# Fitting a nanobody to a helical surface on a Succinivibrio nuclease domain

A binder at this site has to cover a largely nonpolar patch of helix, where small alanines lie among valine, leucine and phenylalanine, while accommodating the lysines, glutamate and hydroxyl groups around it. The problem is to bury the greasy surface without crowding it or stranding a charge. The target is a PD-(D/E)XK nuclease domain-containing protein from Succinivibrio, and the binder is a nanobody.

Target sequence: MTSEASPYSREECQKALIKVFSAALNTFGYDDNEAFKSEHYCRDIIYFTLSLSGISAQREVISAKGRADLVVELTDKRYVFEFKLADTKSSEDKLLEEAVEQTKDKRYGEILPIKDLIRFAVVVNSNEKAVTEWKIVDIGL

Starting nanobody: EVQLVESGGGLVQAGGSLRLSCVASGIDFSTGFMAWYRQPPGNERDWVATITFLLPFVADSVKGRFTVSRDNAKNTLYLQMNSLEPEDTATYYCWDLDYDIWGQGTLVTVSS

Here is the predicted structure of the unmutated complex.
Amino acid sequence: MTSEASPYSREECQKALIKVFSAALNTFGYDDNEAFKSEHYCRDIIYFTLSLSGISAQREVISAKGRADLVVELTDKRYVFEFKLADTKSSEDKLLEEAVEQTKDKRYGEILPIKDLIRFAVVVNSNEKAVTEWKIVDIGL
Amino acid sequence: EVQLVESGGGLVQAGGSLRLSCVASGIDFSTGFMAWYRQPPGNERDWVATITFLLPFVADSVKGRFTVSRDNAKNTLYLQMNSLEPEDTATYYCWDLDYDIWGQGTLVTVSS
């Protein structure tokens, strides 16, 4: 018997994940704004939240053309994330496009074993302490 | 197959309490990352509470009023909702990150 797909689209599941990332940043991030000026700090909060819950997550994962910020191994799929940090709303769109283009160029997540692979480009706004822009990156075959 | 089923929703007066349940089948509940979301009428789903096996955490808007917990022997996630307000009216969903699935939802209506 095949798993019934959620009555909600994959997009709703992806939105849920992003909202949890924002919740973790807001809940576990220090109020010190200087700490929130590091992409590595923001990624690390997300990494620890996942890892301490028993979800397989790895930072700085090497693939053929580069190093992914975060790779999350779920039961049937692999999520890969490229993070950018914005300190103004006006920079978010540009940074999102940079993350998208970097993800396409480096083809993050093409590692063994082969799995269903979803690539995220994610912008965290340091003043909002949340994910404020994100996009699924489709590379094609 | 993996399935999540929410229950415990209903109509309640402002100031009242409800306890929601999310029963999971087909997964090992003790190591999962699970959350409660809610969808008010005409709005998108929004995060309410998350539980890991180490720490629960809740949205600021429900802090001190809602508590998330789990009973691993019963594969059940709970949301205890106290001091309910009309703005808490929504369909409540549980979500499991590892399997990336939702339950069907349970409706909570808080009357003034």

Every structure and every change in binding described here comes from computation on predicted interfaces, and none is measured. Residues are numbered sequentially along each chain, without an antibody numbering scheme.

## Variant 1: L97Y

L97Y on the target: probable impairment, and a large one. In the starting design, L97 of the binder's CDR3 packs against target L17, I55 and L74, an entirely aliphatic group. With tyrosine there, the model cannot place the binder reliably. A rigid ring tipped with a hydroxyl may be too long and too polar for that spot. Leucine stays.

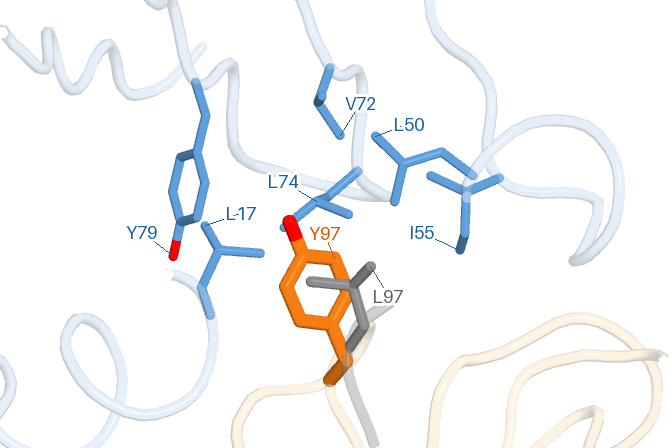
L97Y near target L17, L50, I55, V72, L74 and Y79, with the old side chain gray, the new one orange and target residues blue. Here and below, any dashes link polar atoms that lie close in one sampled model; only those that persist from model to model count as bonds in the text.

## Variant 2: Y99N

If Y99N is made, the binder is predicted to bind worse than the starting design. Y99, also in CDR3, rests against target T75. The asparagine variant has no dependable pose, so we cannot inspect its contacts, but a short amide plausibly offers the threonine less surface than a ring does. Tyrosine is kept.

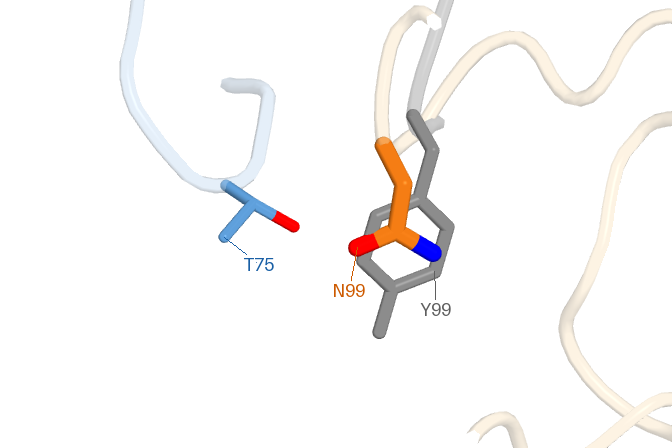
Y99N beside target T75.

## Variant 3: D100L

In the model, D100L renders the binder less sticky toward the target. This CDR3 aspartate forms a salt bridge with target K77, hydrogen bonds to target Y79 and touches target C13. Leucine can make neither polar interaction, which probably accounts for the loss, although the new complex is too uncertain to confirm it. The starting design remains the best so far.

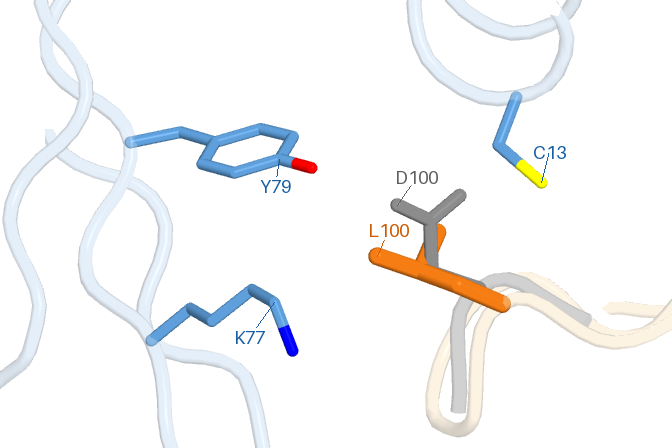
D100L with target C13, K77 and Y79.

## Variant 4: L54I

L54I brings a probable improvement in binding. The CDR2 leucine packs against target L52, whereas isoleucine makes no consistent contact with the target. Elsewhere, binder W102 picks up target E12, and binder R45 stops packing against target Y8. These contacts do not explain the gain; branching closer to the backbone might favor a useful loop shape. L54I is carried forward.

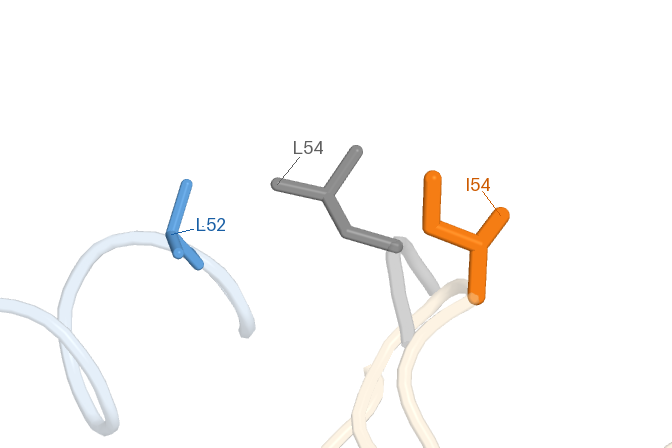
L54I near target L52.

## Variant 5: W95F

With W95F, we expect weaker binding than in the best design so far. The CDR3 tryptophan lies against target A16 and L17, while the smaller phenylalanine touches target C13 as the whole binder shifts. Binder F33 gains target L17 but gives up target V20, T49 and S53, and binder Y37 finds hydrogen bonds to the target backbone at E12 and C13. The broad indole may be needed to fill the space over this helix, so W95 is retained.

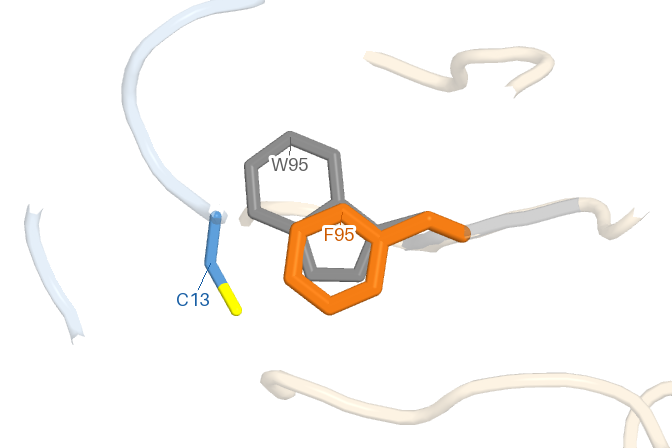
W95F near target C13, with the old binder laid onto the new pose.

## Variant 6: F57V

F57V makes the modelled binder stickier than the best design so far. In CDR2, phenylalanine spans target A23, T27, F28 and T49; valine touches only target V20 and A23. The binder also moves. Its F33 trades target T49 and S53 for A16 and L17, while its Y37 leaves target K19 and hydrogen bonds to the backbone of target E12.

A compact nonpolar side chain may let the binder settle more comfortably against the helix, so the benefit could belong to the whole new arrangement. The design with L54I and F57V becomes the best so far.

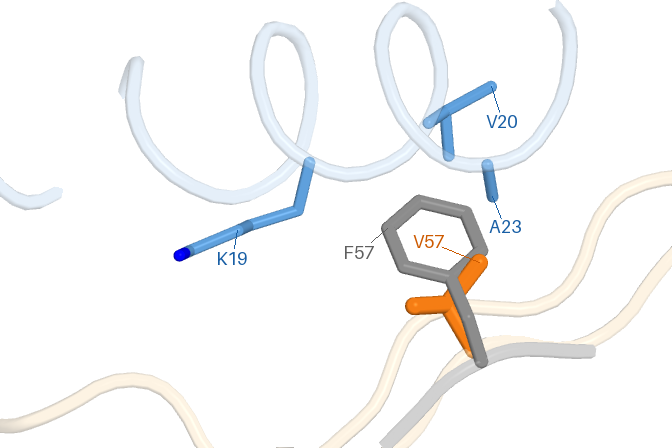
F57V with target K19, V20 and A23, the old binder laid onto the new pose.

## Variant 7: T31W

T31W on this background: probable impairment. Neither threonine nor tryptophan at this CDR1 position keeps a contact with the target, so the large ring adds no interface of its own. Binder L55 gains target A23 and binder W102 loses target Y8, but neither change clearly explains the result. Threonine stays.

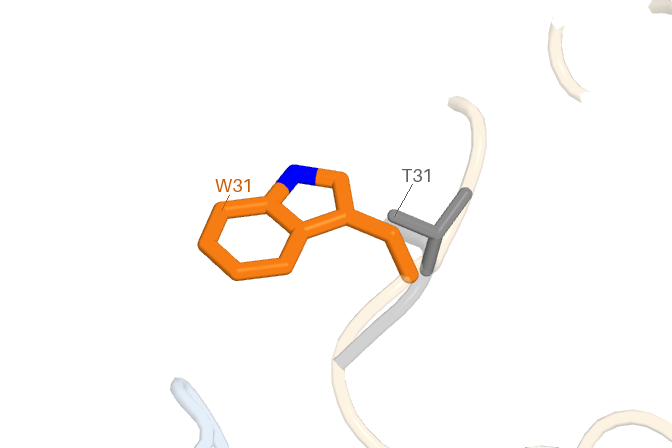
T31W, with no target residue close enough to be drawn.

## Variant 8: V57W

If V57W is made, predicted binding falls far below that of the best design so far. Valine in CDR2 touches target V20 and A23, but tryptophan, for all its size, keeps only A23. Binder T52 also loses target V20, and binder R45 loses its hydrogen bond to target S6. The indole probably holds the loop off the helix, consistent with valine outperforming phenylalanine here. We keep valine.

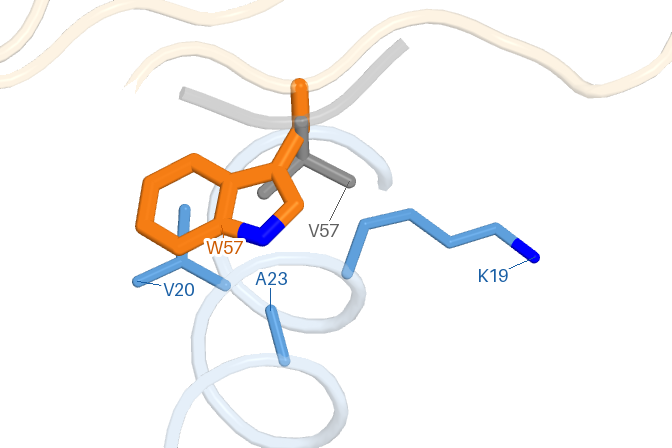
V57W with target K19, V20 and A23.

## Variant 9: V57D

V57D leaves the binder much less sticky in the prediction. Valine's packing against target V20 and A23 gives way to a complex with no reliable pose. Aspartate is close to valine in size, but burying a carboxylate against those hydrocarbon side chains would mean shedding water with little compensation. Being small is apparently not enough, and V57 stays.

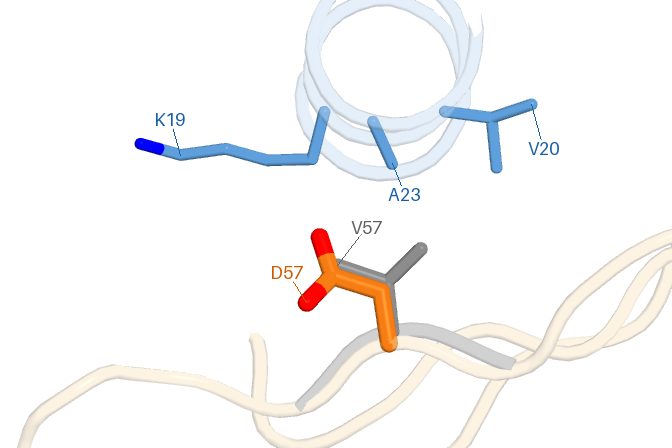
V57D with target K19, V20 and A23, the variant laid onto the earlier design's pose.

## Variant 10: L97V

L97V carries a large probable penalty. In the best design so far, this CDR3 leucine packs against target L74 and Y79; valine only grazes L74. Binder F33 loses target A16 and binder W47 loses target K15, although binder L55 gains target A23 and T27. Valine seems too short, just as tyrosine seemed too large in the starting design. Leucine is retained.

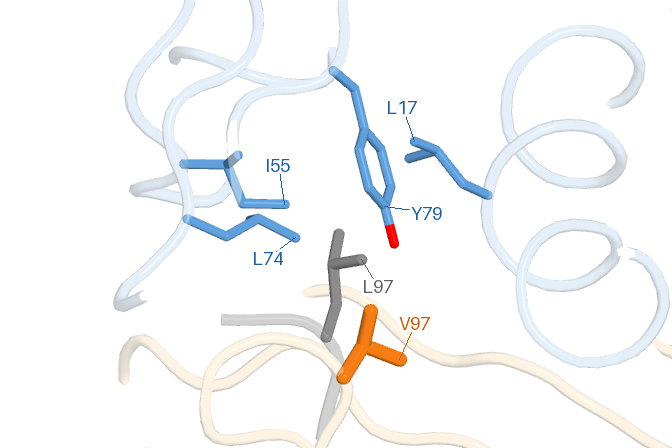
L97V with target L17, I55, L74 and Y79.

## Variant 11: L55F

With L55F, the binder is expected to hold the target less well than the best design so far. The CDR2 leucine contacts target A24 and F28, and phenylalanine keeps both while adding target V20 and A23. However, binder F33 loses target L50 and binder R45 loses its bond to target S6. The ring may win its local contacts at the expense of the wider fit, and the mutation is dropped.

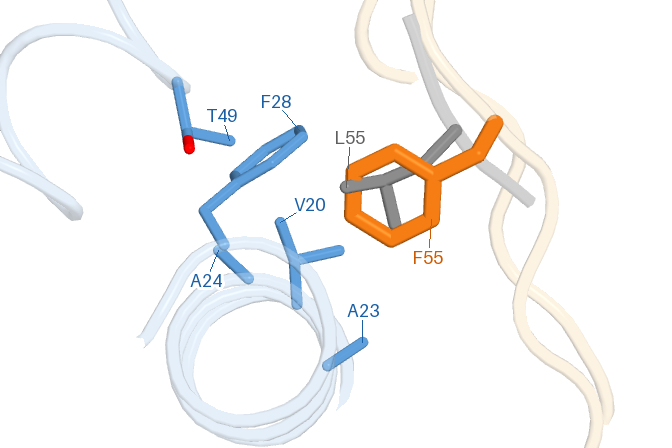
L55F with target V20, A23, A24, F28 and T49.

## Variant 12: F33W

F33W renders the modelled binder less sticky. F33 in CDR1 sits against target A16, L17, V20, L50 and I55, in the middle of the nonpolar patch. Tryptophan keeps most of these, exchanging A16 for target S53, but binder D98 loses its backbone-to-backbone hydrogen bond with target T75. The larger ring may nudge CDR3 out of alignment. Phenylalanine stays.

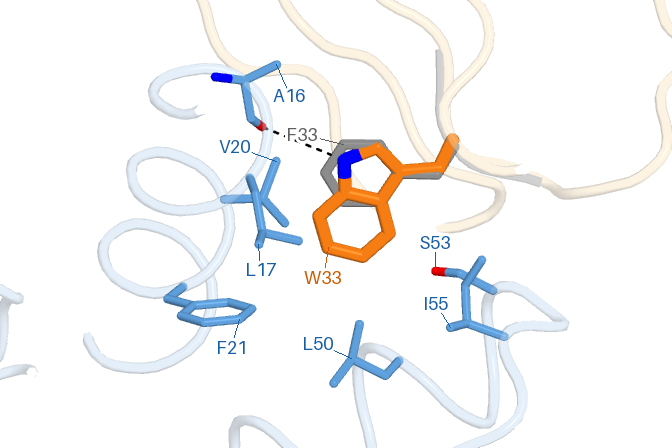
F33W with target A16, L17, V20, F21, L50, S53 and I55.

## Variant 13: I54K

I54K on the target: probable impairment. In the pose adopted since F57V, this CDR2 isoleucine packs against target F28, T49 and L52. Lysine holds none of them, perhaps because its charged tip prefers water. Binder F33 also loses target L50, and binder Y37 loses its hydrogen bond to the backbone of target A16. Isoleucine is kept.

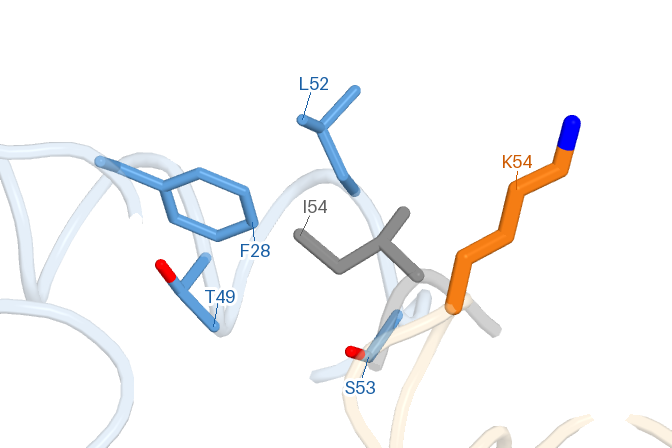
I54K with target F28, T49, L52 and S53.

## Variant 14: F33S

If F33S is made, the binder is predicted to bind far worse than the best design so far. The CDR1 ring that covers target A16, L17, V20, L50 and I55 becomes a small polar group, and the model no longer settles on a pose. Serine probably leaves a hole in the hydrophobic core of the interface. F33 remains.

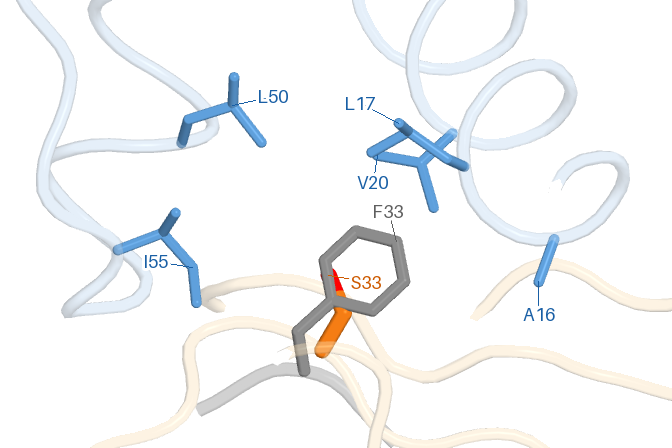
F33S with target A16, L17, V20, L50 and I55, the variant laid onto the earlier design's pose.

## Variant 15: Y99H

Y99H makes the binder about as sticky as before in the model. Histidine preserves the CDR3 tyrosine's packing against target T75. Binder T50 gains a hydrogen bond to the backbone of target A16, while binder R45 and W102 lose their contacts with target S6 and C13, respectively. Taken with Y99N, this suggests that a flat ring matters more than the tyrosine hydroxyl. With no clear gain, Y99 stays.

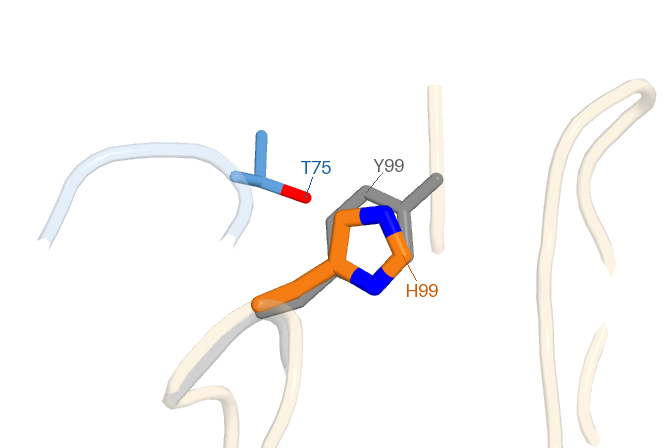
Y99H beside target T75.

## What this target wants from a binder

The best design overall carries L54I and F57V. It is predicted to bind far better than the start, with moderate confidence in the modelled interface.

Final nanobody: EVQLVESGGGLVQAGGSLRLSCVASGIDFSTGFMAWYRQPPGNERDWVATITFILPVVADSVKGRFTVSRDNAKNTLYLQMNSLEPEDTATYYCWDLDYDIWGQGTLVTVSS

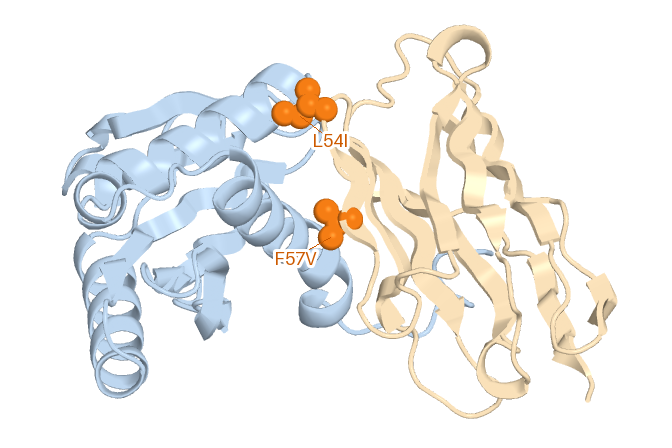
The final complex, with the target pale blue, the binder pale orange and side chains that differ from the start shown as orange spheres.

The predictions favor nonpolar side chains matched closely to the available space. At the center, that means phenylalanine at binder position 33, tryptophan at 95 over target A16, and leucine at 97 against target L74 and Y79. In CDR2 they favor aliphatic residues: isoleucine at 54 and leucine at 55 around target F28, and a compact valine at 57 against target V20 and A23.

At the polar edge, they favor binder D100 paired with target K77, and a ring, tyrosine or histidine, at binder position 99 against target T75. Binder D98 hydrogen bonds to target T75 and framework Y37 to the backbone of the target helix, though neither is tested by mutation.

The changes to avoid, by these predictions, are added bulk at binder positions 31, 33, 55, 57 and 97, smaller side chains at 33, 95 and 97, charge at 54 or 57, and loss of the carboxylate at 100. Extra contacts at a single residue are a poor guide, because the fit of the whole surface appears to count for more.